Biochemist: This site on a bacterial cytoplasmic protein mixes greasy side chains with acidic, glycine-rich loops. An antibody has to cover the former while finding partners for the charges and backbone groups around them.

The target is: MGIKELLPIGSVVLLEGGEKKLMIFGIKQTADDVEYDYIGVIYPEGNLGNDQGQFFFQHEDIKEVIFKGYEDDERENFIGRLADFYAKQG

The starting antibody Fv is: VH: QVQLQESGPGLVKPSETLSLTCTVSGGSIRGQFWSWVRQPPGKGLEWIGYIFGKSVTYYNPSLKSRLTISVDMSKSQFSLTLSSATAADTAVYYCARINWETDSFALDYWGQGTLVTVSS VL: DIVMTQSPLSLPVTPGEPASISCRSSQSLLSSGGYTFLAWYLQKPGQSPQLLIYLASNRDSGVPDRFSGSGSGTDFTLKISRVEAEDVGVYYCMQALRNPLTFGQGTRLEIK

Backbone model:
């Protein structure tokens, strides 16, 4: 999946098998040497403040996009810079 | 109505791999928070690790170098392997669910446990 | 790792009397989100552990109201208002604030 196809932060999703919505608050996050497309928190509670309440997952884990987060020119410029960064790593 | 059942060999030889499977019924295995816990005979509980969804794991640092937790979605199972077994790994092994959807992160469902003895 | 310390480790109780079990954590279990990630479990003889209390003070479904949890920060208490024979077993506290999850060493409750 390309970098520019990632959901914007603030998106609200349901994961396959889950009944609780998550809100995405970060993209391209690394945990234990594995890179994940997203990190999220439960919706509507947000960051509970424990380690276990931050959820790393891949785009393929998403069953449904409930709400797509805010997009503007600033976001498009950022995702373009991020895509360039990943292209240079290859 | 989620039910958990551990299965696997009750006897493992030293230096070999300890392997257990937890079968999940009465609910979906996908996108859920699964954990292993063990209890040496007559001792307390030790958390082993968890898996969230398909591939997000965290392992107890005391076991991390020997430990793998995985999910087989088609069989509705998650599994534990612990390589290079020693007598210190003799314990009752429980699978359990972490309740992530109600804010608690408590272990709300447990299997019945299975004893694994590591002995020559 | 957050160390969970229980006291007493052995608790003989006369039936019908109250019991109190203490759990202390090496750091506060109060999160920035205002949750206290402390749970209590009972392991009856020959059985798997079962959840009693979550988030320090909430009884799990089906747990009798003679069980109550209290405390904040680093000091927590499980109370049984009137001990019954079926309450015998080992009680464990657990924290779910930081990885790895950790348990107390257990308190064995026995009828004397």
């Amino acid at each position: 999946m390309g970098i520019k196809e990632l959901l914007p932060i603030g998106s609200v999703v349901l994961l396959e098998g889950g009944e609780k919505k998550l809100m995405i608050f970060g993209i391209k996050q690394t945990a234990d040497d594995v890179e994940y497309d997203y990190i999220g928190v439960i919706y509507p509670e947000g960051n509970l403040g424990n380690d276990q309440g931050q959820f790393f997952f891949q785009h393929e884990d998403i069953k449904e996009v409930i709400f797509k987060g805010y997009e503007d020119d600033e976001r498009e410029n950022f995702i373009g810079r991020l895509a360039d960064f990943y292209a240079k790593q290859g | 109505q989620v039910q958990l059942q551990e299965s696997g060999p009750g006897l493992v030889k030293p230096s070999e791999t300890l392997s257990l499977t937890c079968t999940v019924s009465g609910g979906s295995i996908r996108g859920q928070f699964w954990s292993w816990v063990r209890q040496p005979p007559g001792k307390g509980l030790e958390w082993i690790g968890y898996i969230f969804g398909k591939s997000v794991t965290y392992y107890n640092p005391s076991l991390k170098s020997r430990l793998t937790i995985s999910v087989d979605m088609s069989k509705s199972q998650f599994s534990l392997t612990l390589s290079s077994a020693t007598a210190a790994d003799t314990a009752v092994y429980y699978c359990a669910r972490i309740n992530w959807e109600t804010d608690s992160f408590a272990l709300d469902y447990w299997g019945q446990g299975t004893l694994v003895t590591v002995s020559s | 790792d957050i160390v969970m310390t229980q006291s007493p480790l052995s608790l003989p109780v006369t039936p019908g009397e109250p019991a109190s079990i203490s759990c202390r954590s090496s750091q506060s279990l109060l999160s920035s989100g205002g949750y206290t990630f402390l749970a209590w479990y009972l392991q009856k003889p020959g059985q798997s552990p079962q959840l009693l209390i979550y988030l320090a003070s909430n009884r799990d479904s089906g747990v009798p109201d003679r069980f109550s949890g209290s405390g904040s920060g680093t000091d927590f208490t499980l109370k049984i208002s009137r001990v019954e024979a079926e309450d015998v077993g080992v009680y464990y506290c657990m924290q779910a604030l930081r990885n790895p999850l950790t348990f107390g060493q257990g308190t064995r409750l026995e009828i004397k």

Structural biologist: Every structure and binding outcome here is a computed prediction, not a measurement. H: and L: mark the antibody's heavy and light chains, and unprefixed residues are the target's. Numbering runs sequentially along each chain rather than following an antibody scheme. Each variant is built on, and compared with, the current lead, initially the starting design.

Biochemist: Is the variant with L:Phe37 to Met and L:Arg98 to Leu worth synthesizing for tighter binding?

Structural biologist: No, it is predicted to bind worse. In CDR-L1, methionine keeps the ring's contact with Asn50 but loses Leu48. In CDR-L3, leucine gains a backbone hydrogen bond to Gln52 but gives up arginine's salt bridge with Asp51 and hydrogen bond to Gly49. Either edit could be responsible.

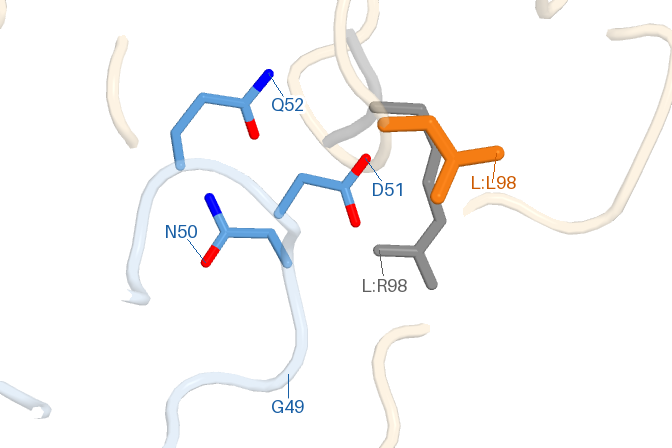
L:Arg98 to Leu near Gly49, Asp51 and Gln52, with the old side chain gray, the new one orange and target residues blue. In every panel, a dashed line is a polar contact in that particular model; a bond that most other predictions lack is treated as absent in the text.

Biochemist: Do H:Ser55 to Pro and H:Tyr58 to Gly, both in CDR-H2, compromise recognition?

Structural biologist: No, predicted recognition improves, making this the current lead. Serine only grazes Tyr36, whereas proline's backbone hydrogen-bonds to it, and H:Lys54 adds a salt bridge with Asp61. Position H:58 has no lasting contact before or after. Together the edits may reshape the loop favorably.

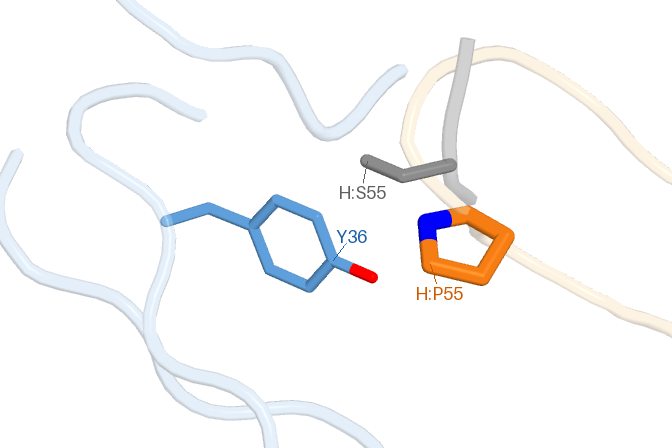
H:Ser55 to Pro beside Tyr36.

Biochemist: Tell me whether H:Lys54 to Phe with H:Asp103 to Tyr gains or loses affinity.

Structural biologist: It loses predicted affinity. Phenylalanine cannot replace lysine's salt bridges with Glu60 and Asp61. In CDR-H3, tyrosine removes a negative charge near Glu45 while still touching Glu45 and Leu48, but any relief seems insufficient.

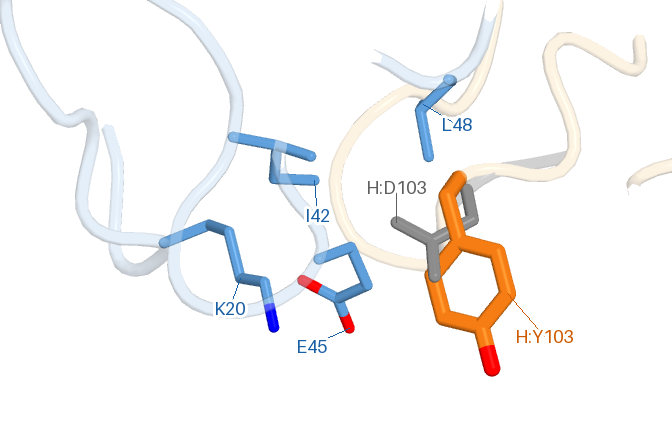
H:Asp103 to Tyr near Ile42, Glu45 and Leu48.

Biochemist: Is H:Phe33 to Val with L:Ser32 to Leu worth making?

Structural biologist: No, it is expected to bind far worse. The CDR-H1 ring rests against Phe55, which valine seems too short to reach. In CDR-L1, leucine loses serine's faint contact with Gly49, and neighboring L:Gly33 loses its backbone hydrogen bond to Leu48.

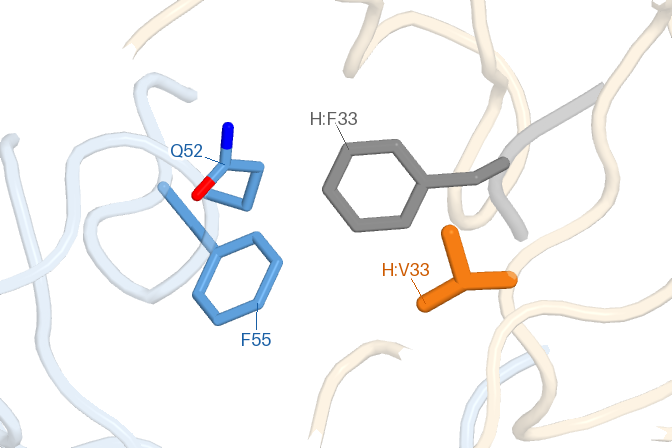
H:Phe33 to Val near Gln52 and Phe55.

Biochemist: Does combining H:Arg30 to Lys, H:Tyr50 to Phe, H:Phe52 to His and H:Trp100 to Phe compromise recognition?

Structural biologist: Yes, severely, in the prediction. Tryptophan in CDR-H3 spans Lys20, Leu22, Ile42 and Phe55, while phenylalanine merely brushes Lys20. In CDR-H2, H:His52 loses Leu15 and most contact with Phe55, and H:Phe50 loses Gln52. H:Lys30 shifts from Glu16 to Gly17. Conservative-looking edits together uncover much of the hydrophobic patch.

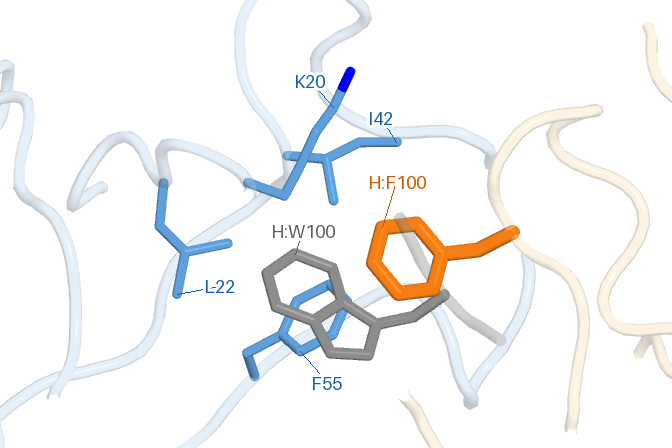
H:Trp100 to Phe among Lys20, Leu22, Ile42 and Phe55.

Biochemist: Does H:Phe105 to Val with L:Ser32 to Lys gain or lose affinity?

Structural biologist: It loses a great deal of predicted affinity. The CDR-H3 phenylalanine lies along Leu48, Asn50 and Gln52, and valine retains only Gln52. The lysine just skims Leu48. I suspect the missing ring, though the edits are not separated.

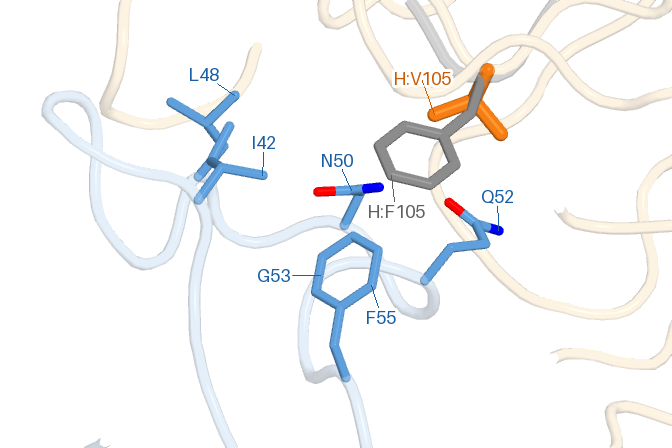
H:Phe105 to Val near Leu48, Asn50 and Gln52.

Biochemist: Would H:Phe33 to Leu with L:Tyr35 to Phe be worth synthesizing?

Structural biologist: No, modelled binding is far worse. Yet leucine still meets Phe55, and the CDR-L1 ring still meets Leu48. H:Lys54 loses its bridge to Asp61, but other contacts appear, so the contacts do not explain a drop this large.

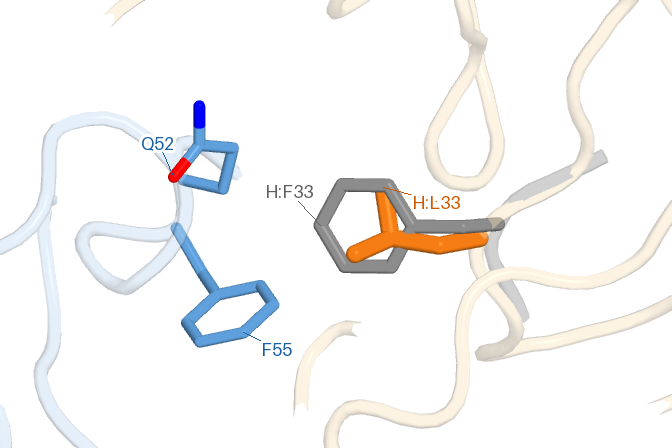
H:Phe33 to Leu near Gln52 and Phe55.

Biochemist: Is recognition compromised by H:Lys54 to Arg with H:Pro55 to Ala?

Structural biologist: No, it looks about the same in the model, so the current lead stays. Arginine keeps the salt bridges with Glu60 and Asp61, suggesting either cation suits those acids. Alanine loses the hydrogen bond to Tyr36 without an evident net cost.

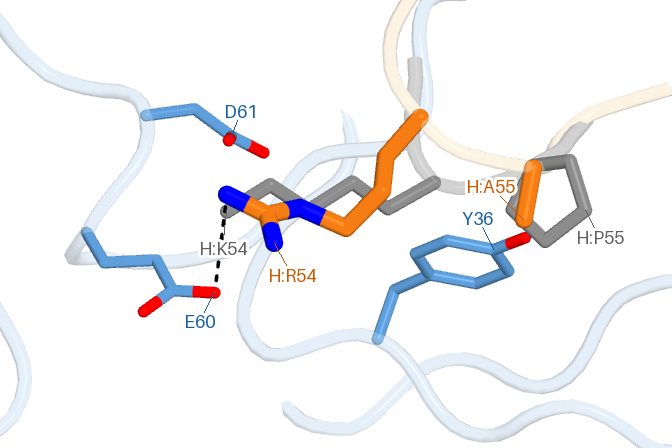
H:Lys54 to Arg and H:Pro55 to Ala near Tyr36, Glu60 and Asp61.

Biochemist: Tell me how affinity responds to H:Phe105 to Ile, L:Ser31 to Trp, L:Phe37 to Tyr and L:Leu101 to Met.

Structural biologist: Predicted affinity falls sharply, and the model cannot place the antibody reliably, so the new contacts are unknown. The original residues all face the stretch from Leu48 to Gln52, where L:Ser31 hydrogen-bonds to the Leu48 backbone. Tryptophan might crowd that loop, and isoleucine might underfill the ring's space.

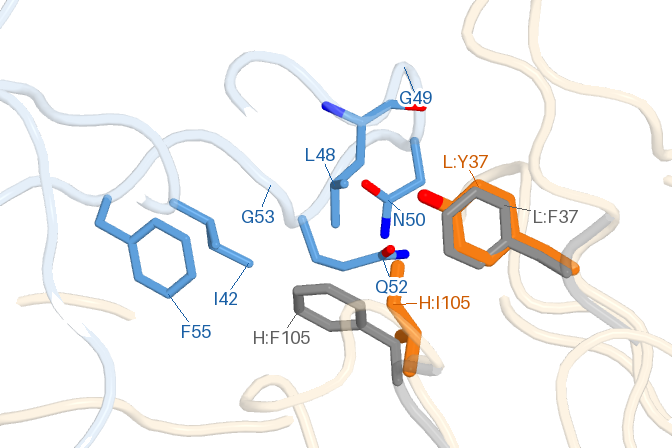
H:Phe105 to Ile and L:Phe37 to Tyr near Leu48, Asn50 and Gln52, with the variant laid onto the current lead's pose.

Biochemist: Is a variant with H:Lys54 to Arg, H:Val56 to Asn, H:Asp103 to Leu and L:Asn99 to Leu worth making?

Structural biologist: Yes, it is predicted to bind better and becomes the current lead. H:Leu103 removes the like charge beside Glu45 and extends to Ile42, plausibly suiting this greasy edge. H:Asn56 keeps valine's contacts with Tyr36 and Phe56 and adds a backbone hydrogen bond to Tyr36. In CDR-L3, L:Leu99 trades a hydrogen bond to Gln52 for packing against Asp51 and Gln52. H:Arg54 bridges only to Glu60. No single edit can take the credit.

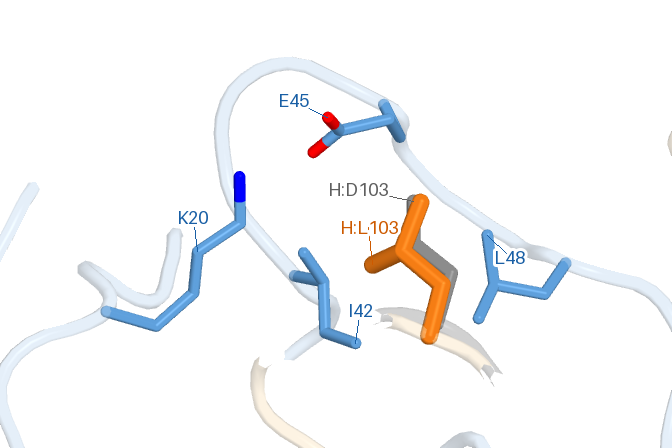
H:Asp103 to Leu near Ile42, Glu45 and Leu48.

Biochemist: Do H:Phe52 to Val, H:Trp100 to Glu, H:Glu101 to Asn and L:Ser31 to Val compromise recognition?

Structural biologist: Yes, predicted recognition suffers badly. H:Val52 loses Leu15 and Phe55, while H:Glu100 hardly reaches Ile42 and Phe55 and puts charge by a hydrophobic surface. H:Asn101 replaces hydrogen bonds to the Glu19 and Lys20 backbone with one to Glu19. L:Val31 lacks the hydroxyl that bonds to Leu48.

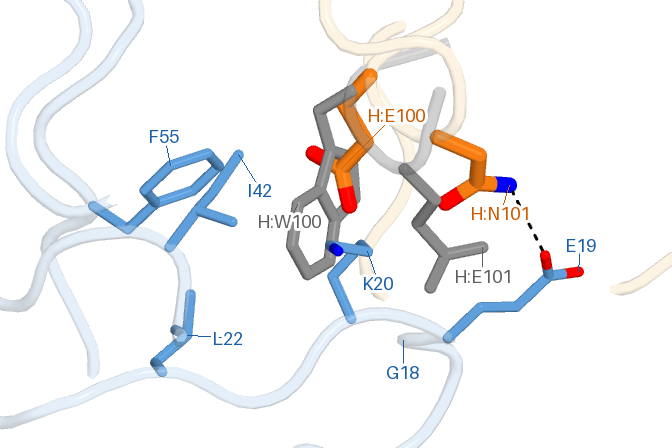
H:Glu101 to Asn and H:Trp100 to Glu near Glu19, Lys20, Ile42 and Phe55.

Biochemist: Does H:Trp100 to Met with L:Leu97 to His gain or lose affinity?

Structural biologist: It loses heavily in the prediction. Methionine holds only Phe55, and adjacent H:Glu101 loses its hydrogen bonds to the target backbone. In CDR-L3, histidine preserves leucine's Asn50 contact and backbone bond to Asp51. That points toward the tryptophan, whose breadth seems to matter beyond simple greasiness.

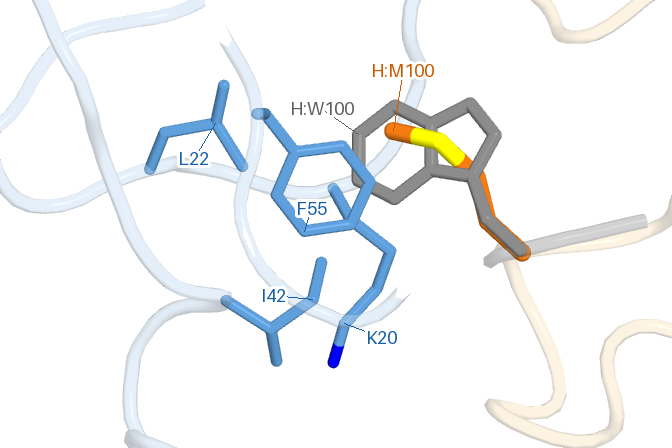
H:Trp100 to Met among Lys20, Leu22, Ile42 and Phe55.

Biochemist: Is it worth synthesizing H:Phe52 to Ser, H:Thr57 to His, H:Glu101 to Arg and L:Leu99 to Gln together?

Structural biologist: No, it probably binds worse, by the model. H:Arg101 gains a salt bridge with Glu19 but drops the bonds to the target backbone, and H:His57 leans more firmly on Asp32. Meanwhile, H:Ser52 leaves Leu15 and Phe55, and L:Gln99 leaves Gln52. The new charge pair apparently cannot offset those losses.

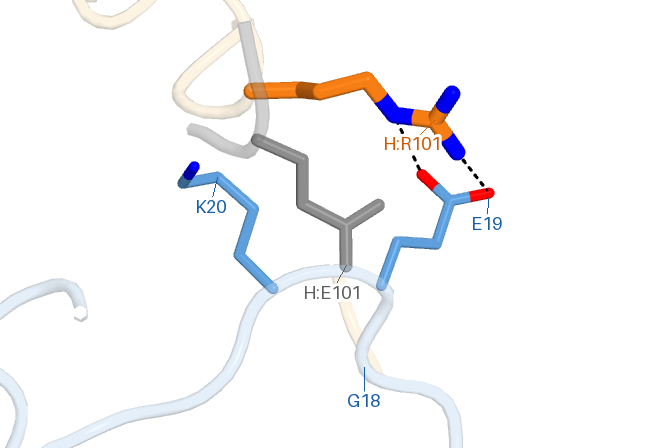
H:Glu101 to Arg near Gly18, Glu19 and Lys20.

Biochemist: Do H:Pro55 to Asp and L:Leu101 to Lys compromise recognition?

Structural biologist: No, computed recognition improves, and this becomes the current lead. Aspartate hydrogen-bonds to Tyr36 through its side chain, where proline uses backbone. In CDR-L3, lysine turns leucine's glancing contact with Gln52 into a hydrogen bond. Both give a polar target group a partner, and either may drive the gain.

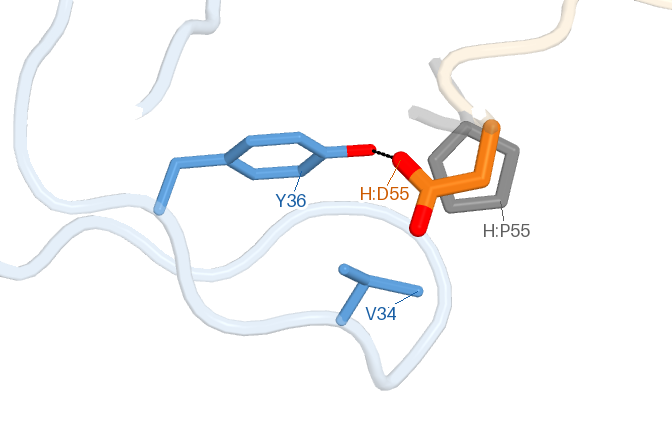
H:Pro55 to Asp near Val34 and Tyr36.

Biochemist: Tell me whether H:Phe52 to Leu with L:Leu99 to Lys gains or loses affinity.

Structural biologist: It loses predicted affinity. H:Leu52 keeps Phe55 but misses Leu15, perhaps because it is shorter than the ring. L:Lys99 keeps the backbone bond to Asp51 but no longer lies against Gln52.

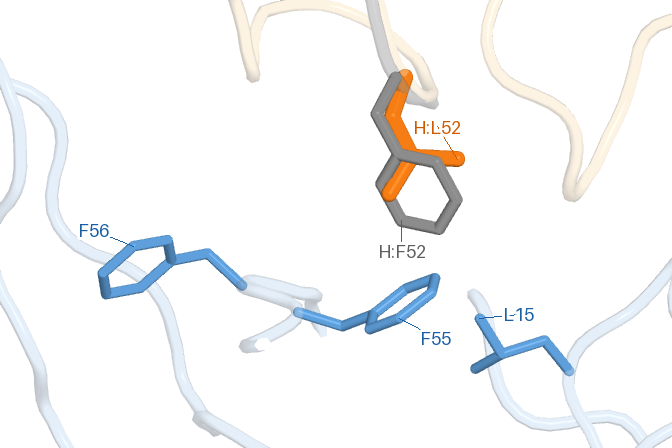
H:Phe52 to Leu near Leu15, Phe55 and Phe56.

Biochemist: Is H:Glu101 to Asn with L:Leu99 to Lys worth making?

Structural biologist: Probably not; predicted binding looks unchanged, and the current lead stays. Asparagine hydrogen-bonds to Glu19 but loses Lys20, while lysine exchanges the Gln52 contact for a salt bridge with Asp51. Since L:Lys99 is tolerated here, H:Leu52 is the likelier cause of the previous loss.

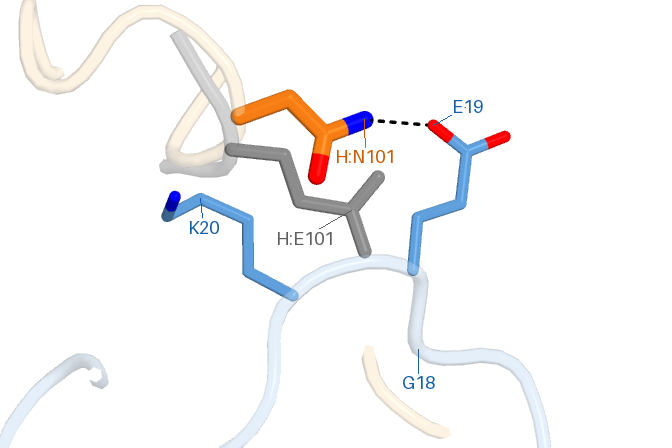
H:Glu101 to Asn near Gly18, Glu19 and Lys20.

Biochemist: Does H:Phe52 to Ile with L:Leu97 to Phe compromise recognition?

Structural biologist: Yes, in the prediction it does. Isoleucine, like leucine, touches Phe55 but not Leu15. L:Phe97 keeps the Asn50 contact and backbone bond to Asp51, so the lost reach at H:52 again looks responsible.

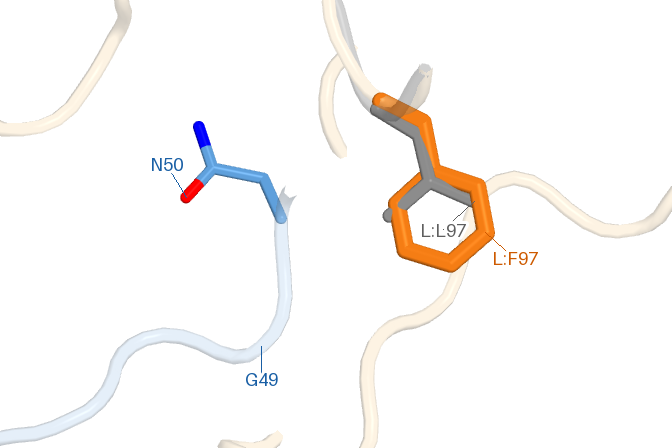
L:Leu97 to Phe near Gly49 and Asn50.

Biochemist: Does H:Tyr50 to Trp with L:Leu99 to Ala gain or lose affinity?

Structural biologist: Neither; predicted affinity is about the same, and the edits are not kept. Tryptophan meets Gln52 as tyrosine does. Alanine sheds leucine's packing against Asp51 and Gln52 but keeps the backbone bond to Asp51, which may be the main job at L:99.

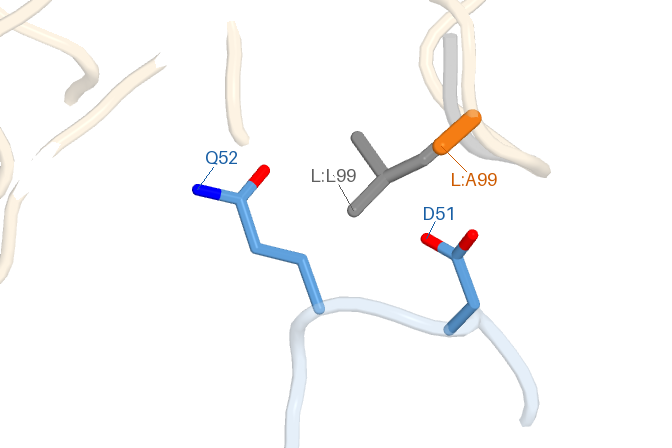
L:Leu99 to Ala near Asp51 and Gln52.

Biochemist: Which design comes out best overall?

Structural biologist: The lead carrying H:Arg54, H:Asp55, H:Asn56, H:Gly58, H:Leu103, L:Leu99 and L:Lys101. It is predicted to bind far better than the start, with a confidently modelled interface.

Its sequence is: VH: QVQLQESGPGLVKPSETLSLTCTVSGGSIRGQFWSWVRQPPGKGLEWIGYIFGRDNTGYNPSLKSRLTISVDMSKSQFSLTLSSATAADTAVYYCARINWETLSFALDYWGQGTLVTVSS VL: DIVMTQSPLSLPVTPGEPASISCRSSQSLLSSGGYTFLAWYLQKPGQSPQLLIYLASNRDSGVPDRFSGSGSGTDFTLKISRVEAEDVGVYYCMQALRLPKTFGQGTRLEIK

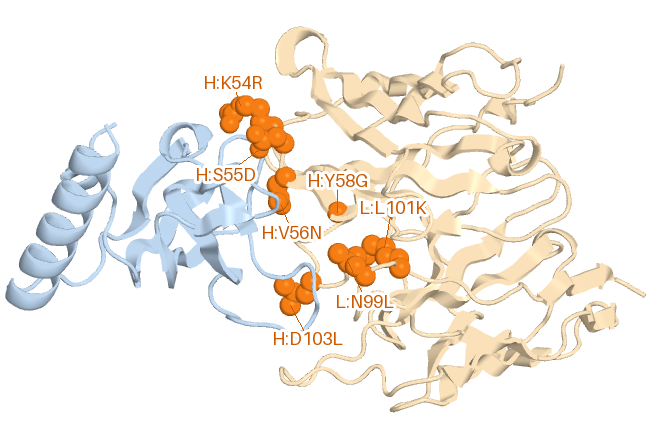
The whole final complex, with the target pale blue, the antibody pale orange and side chains that differ from the start as orange spheres.

Biochemist: What does this target want from a binder?

Structural biologist: The predictions favor large aromatics around Phe55: H:Trp100 reaching Leu22 and Ile42, H:Phe52 reaching Leu15, H:Phe105 lying along Leu48 to Gln52, and H:Phe33 alongside. Every variant replacing one of them fares worse, though always with other edits present.

Around that core, they favor a cation at H:54 for Glu60 and Asp61, hydrogen bonds to Tyr36 from H:55 and H:56, leucine at H:103, and a donor at L:101 for Gln52. The light chain holds the Leu48 to Asp51 loop through small L:Ser31 and L:Gly33, aromatic L:Tyr35 and L:Phe37, and the backbone of L:97 and L:99. Side chains at L:99 and H:101 appear more negotiable.

The things to avoid, by these predictions, are shrinking the core aromatics, putting charge in their place, removing the cation at H:54, and probably leaving an acid beside Glu45.